Scientist: The target is a glycosidase from Bacteroidota: MNWSQAINASLSETENHFIFHGAVNCFTYLGKEIVHRRKIVKTKNKPEWVVEDEMLHMPEGMTMRQLWHSPNEKVRFFSPFIEPKTKKGWRLLYYGVKEPTLQTEFCSSDHKVETTIAVL

The starting design is a 68-residue minibinder: MEKLENVEVEIELEFPDGSRIVSETEIYTYSNDDEVEFKIYRIIREYDKNGNLIKEEEILESEKYIKK

Co-folded model of the target and the binder:
Amino acid sequence: MNWSQAINASLSETENHFIFHGAVNCFTYLGKEIVHRRKIVKTKNKPEWVVEDEMLHMPEGMTMRQLWHSPNEKVRFFSPFIEPKTKKGWRLLYYGVKEPTLQTEFCSSDHKVETTIAVL
Amino acid sequence: MEKLENVEVEIELEFPDGSRIVSETEIYTYSNDDEVEFKIYRIIREYDKNGNLIKEEEILESEKYIKK
Repeated sequence: MNWSQAINASLSETENHFIFHGAVNCFTYLGKEIVHRRKIVKTKNKPEWVVEDEMLHMPEGMTMRQLWHSPNEKVRFFSPFIEPKTKKGWRLLYYGVKEPTLQTEFCSSDHKVETTIAVL
Repeated sequence: MEKLENVEVEIELEFPDGSRIVSETEIYTYSNDDEVEFKIYRIIREYDKNGNLIKEEEILESEKYIKK
């Protein structure tokens, strides 16, 4: 049995969107089979994305945070169910190099976050 | 429009004892008249309750849709 590895699912197309589904099963520290499911919807011909992250089999009491790094001030992040916390921070590049970035955090108690990315 | 062809996102899971799992992801898209490609590069790190790195894994995903 090989349930310990990621399963890449699919990239498909609708009239107005490209849709990716995937899952990763590699969170093994606690002997739990935690699964990270990710759905990505990219709107055709627009700088718009919807990303849904869901964690399955989370032990009781775990906190999940989704943090987005924005390269400029025009990119915005929204969630229909979670109020964001926005702050200035740093993104790390390779070899110890840092650059400033805007960070948007969504903290989830039900282990699912849906985030819309858009340029305003 | 092509300037938003990648996004960077981090998932941080924190357990009550203070141990953590951190997943850093870069998602890239490329699109032309013939194809769309999603590339997803992920690094997953696990830290014990004392802050020691105990596991690190790299995952590369690429999915391509060929237009007709």

Where do they meet?

Colleague: The binder's first strand pairs, backbone to backbone, with the target's T63 to H69 stretch. The rest of its sheet covers a largely hydrophobic surface that includes target L11, F18, F20 and V24. Every structure and binding outcome here is computed, not measured.

Scientist: With that as the working design, what do E10→D, E14→I, F38→M and Y65→I do?

Colleague: They are expected to reduce affinity. Isoleucine at 14 cannot keep the salt bridge to target R65. Replacing the aromatic rings costs position 38 its contact with target F18 and leaves position 65 only grazing target L11. The new D10 hydrogen bond to target H69 apparently does not compensate.

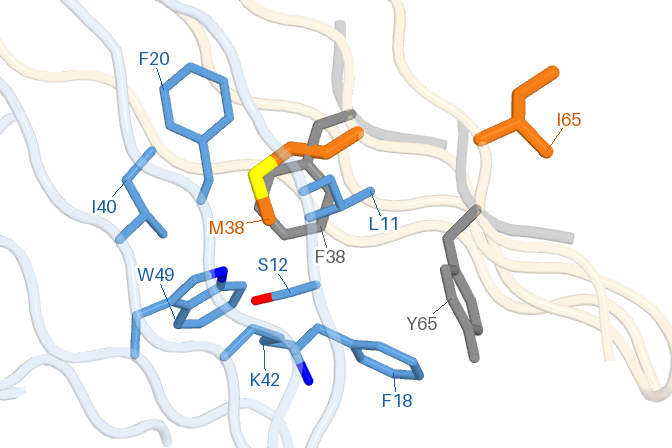
F38→M and Y65→I near target L11, F18 and F20, with old side chains gray, new ones orange and target residues blue. These views use one predicted model apiece and draw its polar contacts as dashes; a bond that most other predictions lack is treated as absent in the text.

Scientist: What about L4→R and T25→V?

Colleague: A large predicted loss, with no reliable placement of the binder. L4 normally nestles among target P47, W49, V75 and V119, probably a poor setting for a charge. Valine also lacks the hydroxyl that T25 offers target R38.

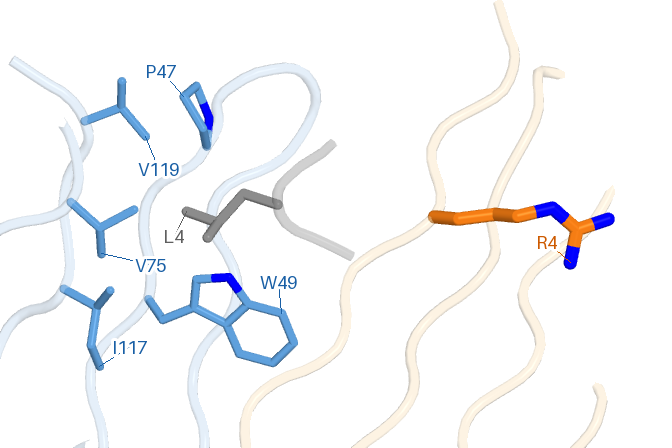
L4→R, overlaid on the working design's pose, near target P47, W49 and V119.

Scientist: And M1→L, E10→L, L13→F and E46→Y?

Colleague: They are predicted to be strongly deleterious. Both new rings reach target F27, but binder positions 1 and 4 let go of target P47, and L4 loses its backbone hydrogen bond to target W49. The loosened N-terminus may outweigh the added packing.

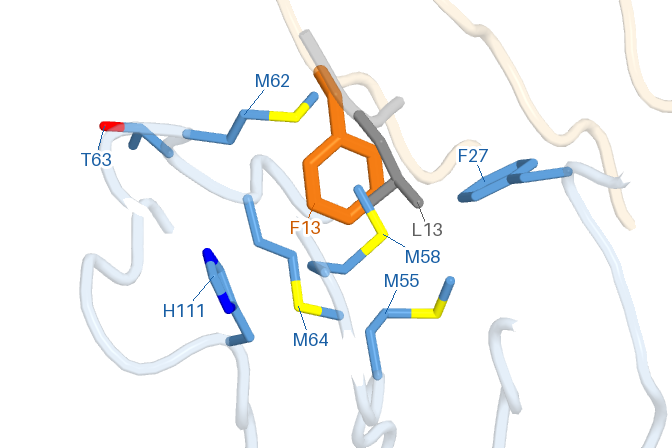
L13→F among target F27, M55, M58, M62 and M64.

Scientist: How does a design with E12→P, P16→N, I40→V and E46→I fare?

Colleague: Affinity is expected to fall sharply, and the binding mode is uncertain. Proline has no amide hydrogen, so it could disrupt position 12's strand pairing with target R65. Isoleucine cannot reproduce E46's hydrogen bond to the target Y29 backbone.

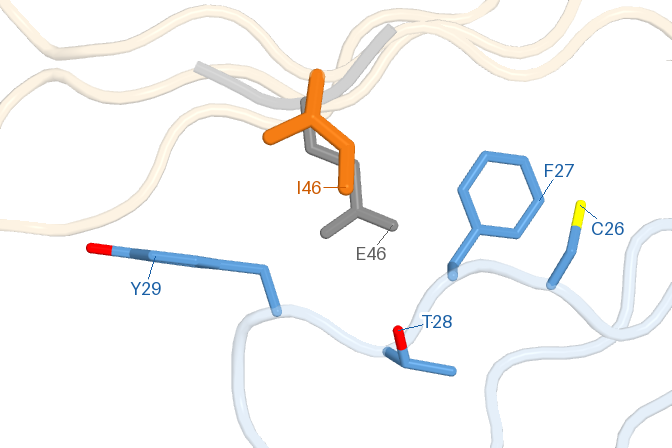
E46→I, overlaid on the working design's pose, beside target C26 to Y29.

Scientist: Suppose the mutations are E10→P and E14→Q.

Colleague: That gives a large predicted loss and no convincing complex. Proline may break the backbone pairing with target L67, while glutamine removes the charge facing target R65.

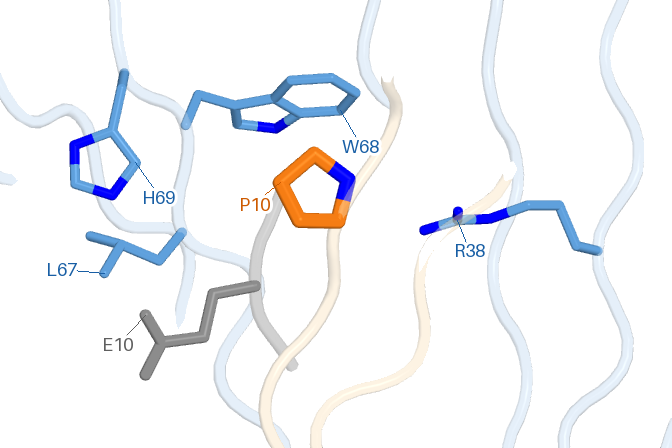
E10→P beside target L67, W68 and H69.

Scientist: What happens with E8→M, E10→S, E57→Y and E63→M?

Colleague: They are expected to reduce affinity greatly. M8 trades a salt bridge with target R91 for packing, binder S10 hydrogen-bonds to target H69, and M63 spreads onto target A9 and S10. Y57 only skims the surface. Binder L4 and I27 lose interactions with target W49, but the contacts do not clearly explain so large a drop.

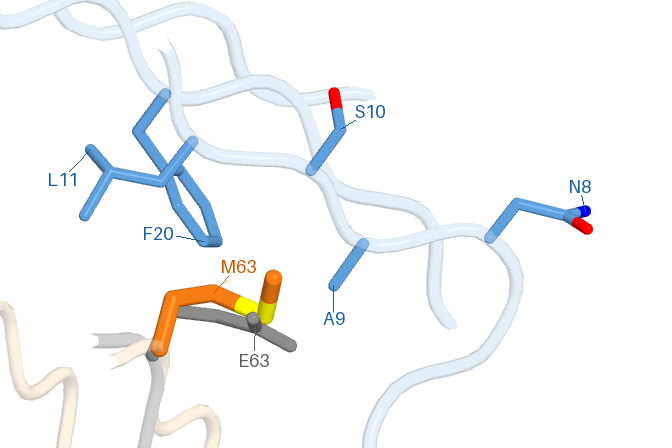
E63→M near target A9, S10, L11 and F20.

Scientist: And L4→K, I11→L, F38→L and K55→F?

Colleague: This set is predicted to be strongly deleterious. The binder shifts, K4 has no stable partner, and L38 no longer reaches target F20 or I40. Leucine at 11 adds target H36 and M55, and F55 meets target Q5, seemingly too little in return.

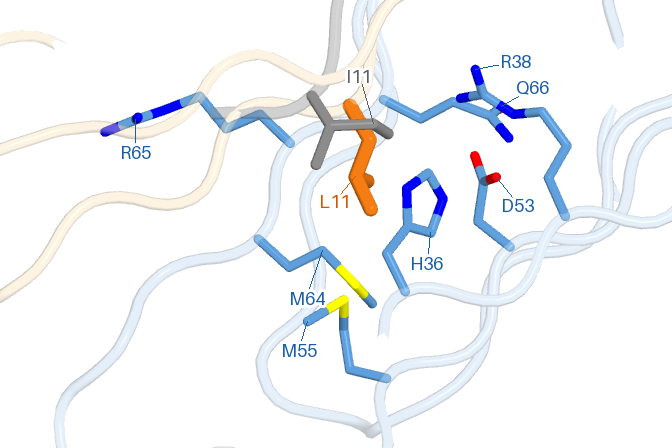
I11→L among target H36, D53, M55 and Q66.

Scientist: What comes of E5→D, E10→M, F38→S and Y41→L?

Colleague: A large predicted loss, with the binder's position unresolved. Binder E5 only brushes target W49 and Y41 has no lasting contact, whereas F38 sits among target L11, F18, F20 and I40. A small, polar serine would leave that hydrophobic hollow unfilled, which makes it the likeliest culprit, though methionine beside target L67 could contribute.

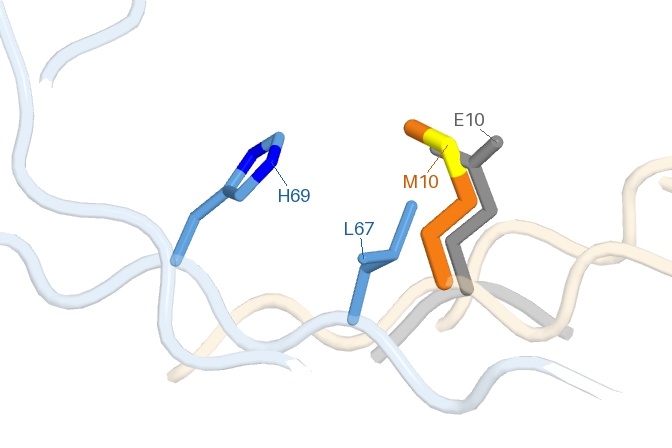
E10→M beside target L67 and H69.

Scientist: What about E8→V, E10→A, I11→L and I21→F?

Colleague: A predicted gain, and this becomes the working design. Where I21 has no lasting contact, F21 lies against target V24, C26 and F27, plausibly burying a hydrophobic patch. V8 and A10 preserve the strand pairing, although the salt bridge from position 8 goes, and leucine at 11 adds target H36. The binder shifts, so E5 replaces L4 against target P47 and W49 and forms a salt bridge with target K42. No single mutation can take the credit.

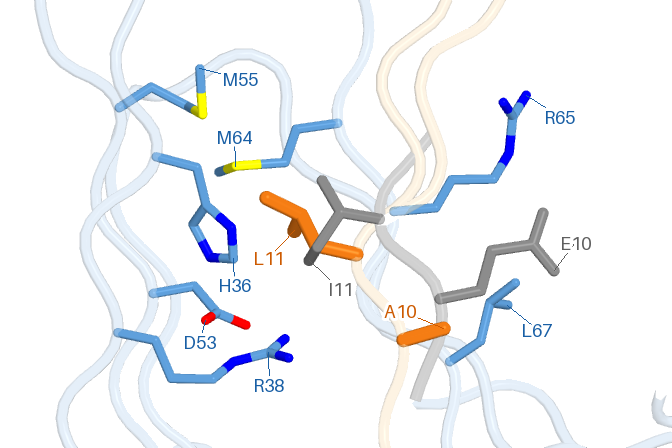
I11→L and E10→A near target H36, D53, M64 and L67.

Scientist: From there, what do L13→Y and I59→M do?

Colleague: They are expected to reduce affinity severely, and no dependable complex emerges. Binder L13 is surrounded by target C26, M55, M62 and M64, a nonpolar pocket that may not accommodate tyrosine's bulk and hydroxyl. I59 touches only target A6, so less seems to be at stake there.

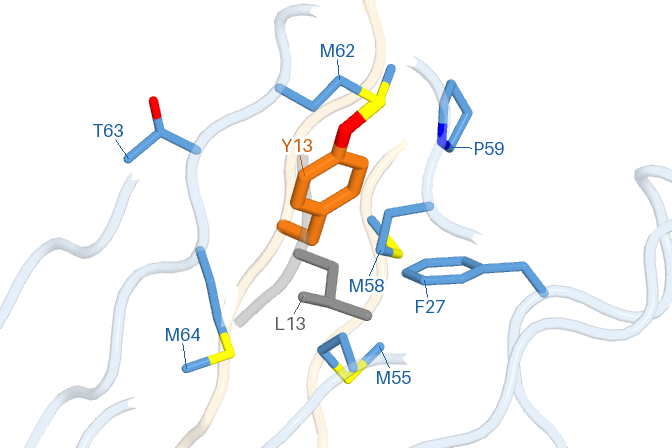
L13→Y among target M55, M58, M62 and M64.

Scientist: And L11→T with T29→D?

Colleague: The pair is predicted to be strongly deleterious. Threonine gains hydrogen bonds to target R38 and D53 but gives up leucine's packing against target H36 and Q66. D29 takes up target K42 and W49, while binder E5 loses both, along with target P47. The new salt bridge to target K42 thus seems merely to replace an old one, and the polar contacts may not repay the cost of shedding water.

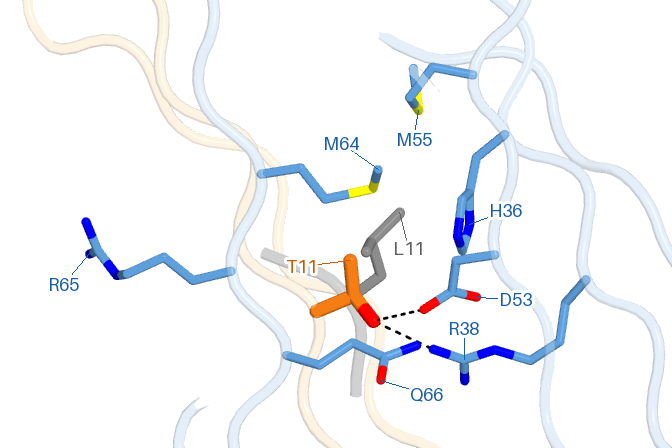
L11→T near target H36, R38, D53 and Q66.

Scientist: How about A10→K, L11→V, S23→D and K64→I?

Colleague: There is a large predicted loss, and the binder cannot be placed with confidence. Valine may be too short to span target H36, D53, M64 and Q66, and isoleucine cannot keep binder K64's salt bridge to target E13. The other two mutations bring new charges near target L67 and V24, with unclear effect.

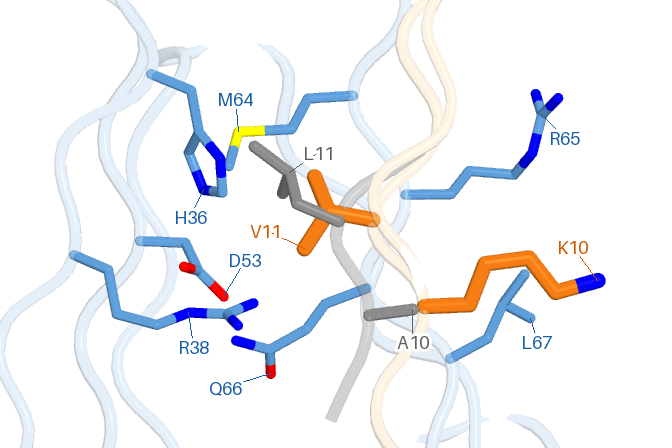
L11→V and A10→K near target H36, D53, Q66 and L67.

Scientist: What is the effect of V8→Y and K55→S?

Colleague: They are predicted to be neutral, so the working design stays. Tyrosine keeps valine's backbone hydrogen bond to target H69 and lies against the same H69 and R91, suggesting room for a larger side chain. K55 only grazes target Q5 and T28, so serine probably gives up little by losing touch.

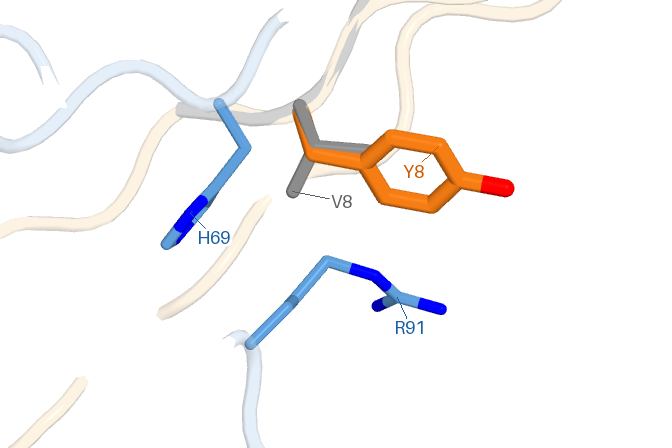
V8→Y beside target H69 and R91.

Scientist: And L11→I with R20→Y?

Colleague: They are expected to enhance affinity, and both enter the working design. Isoleucine, the original residue at 11, keeps target H36, D53 and Q66 but drops M64. Y20 only brushes target F27 and R65, little more than arginine does. Elsewhere, binder F15 gains target K32 and I34, and binder I40 meets target I40, while V9 lets go of target R38. The benefit may come from this resettling, since the mutated residues' own contacts do not explain it.

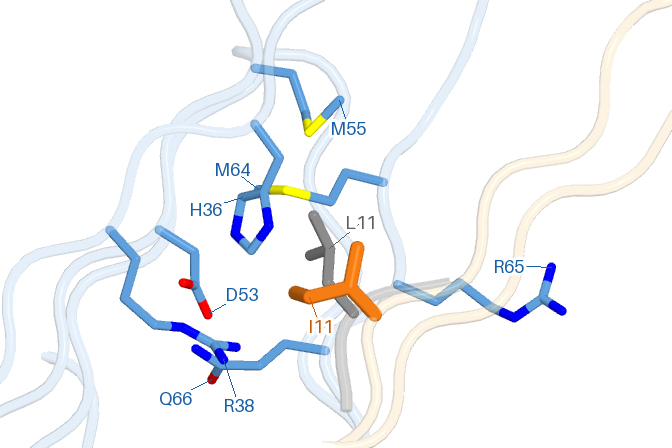
L11→I among target H36, D53, M64 and Q66.

Scientist: What happens with V8→I, I11→L, T25→S and F38→L?

Colleague: A predicted loss. I8 keeps the same partners, S25 retains the hydrogen bond to target R38, and leucine at 11 adds target M55 and M64. L38 still meets target L11 and F18 but no longer reaches K42. Losing the ring could be responsible, or the strand may prefer a β-branched isoleucine at 11.

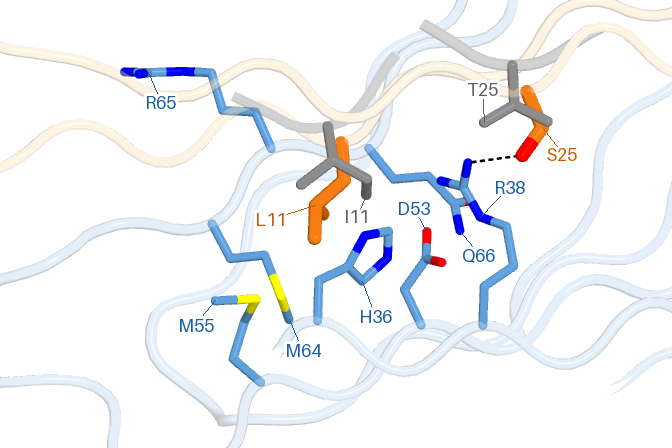
I11→L and T25→S near target H36, R38, D53 and M55.

Scientist: Suppose T25→S comes with K55→F.

Colleague: That is expected to reduce affinity greatly. Serine again hydrogen-bonds to target R38, and phenylalanine rests against target Q5 in place of lysine's faint contact with target T28. These modest changes do not account for the drop.

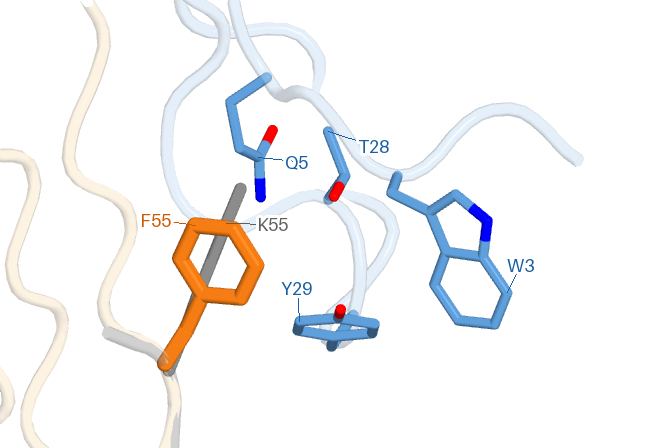
K55→F near target W3, Q5, T28 and Y29.

Scientist: And T29→A with K55→F?

Colleague: Another large predicted loss. Alanine swaps a glancing contact with target K42 for packing against target W49, while F55 finds no stable partner. Two salt bridges disappear, from binder E5 to target K42 and from binder E24 to target R91, which may outweigh a few new contacts along the first strand. Every design containing K55→F fares much worse, which casts suspicion on it, although it never appears alone.

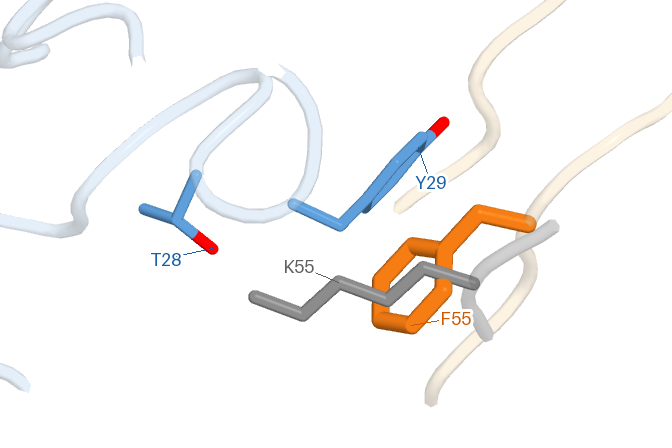
K55→F beside target T28 and Y29.

Scientist: What do R42→F and I54→L do?

Colleague: They are predicted to be strongly deleterious, leaving no well-defined binding mode. Binder R42 lies close to the like charge of target R38, but it also covers target V24 and hydrogen-bonds to target H36. Phenylalanine would remove that bond along with any repulsion. Leucine at 54 might also fit target Y29 less well than isoleucine does.

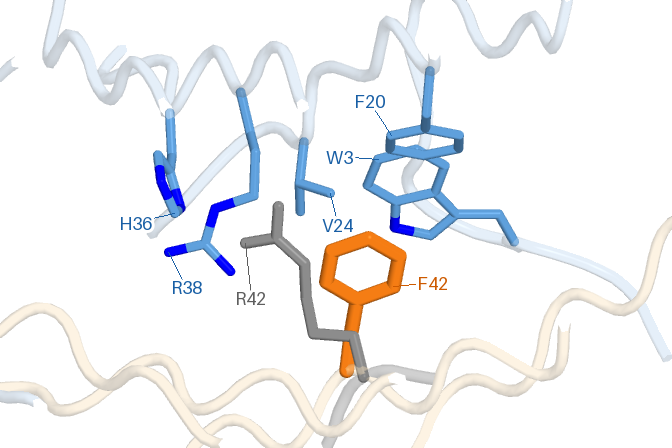
R42→F near target V24, H36 and R38.

Scientist: How about T29→A and V36→I?

Colleague: Affinity is expected to drop steeply, with no trustworthy placement. T29 hardly meets target K42, and V36 rests against target F18. An extra methyl group could crowd that ring, but the contacts offer no firm explanation.

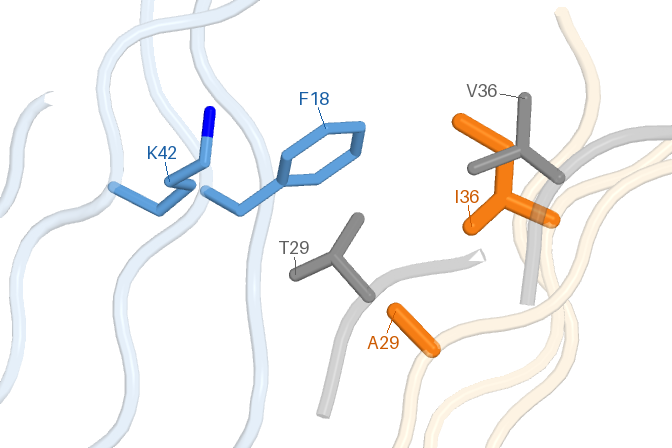
V36→I and T29→A near target F18 and K42.

Scientist: Which design comes out best overall?

Colleague: The one carrying E8→V, E10→A, R20→Y and I21→F, with isoleucine restored at 11. It shows a large predicted gain over the start and has a confidently modelled interface. Its sequence is: MEKLENVVVAIELEFPDGSYFVSETEIYTYSNDDEVEFKIYRIIREYDKNGNLIKEEEILESEKYIKK

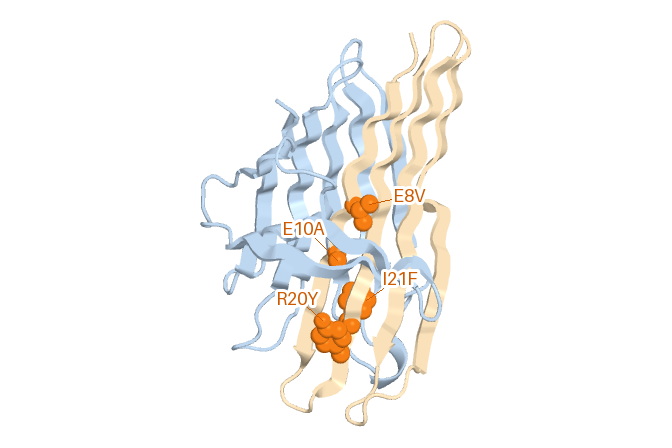
The whole final complex, with the target pale blue, the binder pale orange and the side chains that differ from the start as orange spheres.

Scientist: So what does this target want from a binder?

Colleague: The predictions favor an unbroken edge strand, with binder positions 8, 10 and 12 pairing to the backbone of target H69, L67 and R65. Valine or tyrosine serves at 8, alanine suffices at 10, and glutamate at 12 adds a salt bridge to target R65. Isoleucine at 11 and leucine at 13 suit the surface running from target H36 into the methionine cluster.

Across the sheet, they favor hydrophobic cover: binder F15 and F21 around target F27, binder V36, F38 and I40 over target L11, F18 and F20, and binder I54 against target Y29. Polar partners complete the interface, with binder E5, E24 and K64 forming salt bridges to target K42, R91 and E13, and binder T25 and R42 hydrogen-bonding to target R38 and H36.

They disfavor proline in the pairing strand, shorter side chains at 11, aromatic rings at 13, replacing F38, and phenylalanine at 42 or 55. Because the mutations always come in groups, each of these preferences is an inference.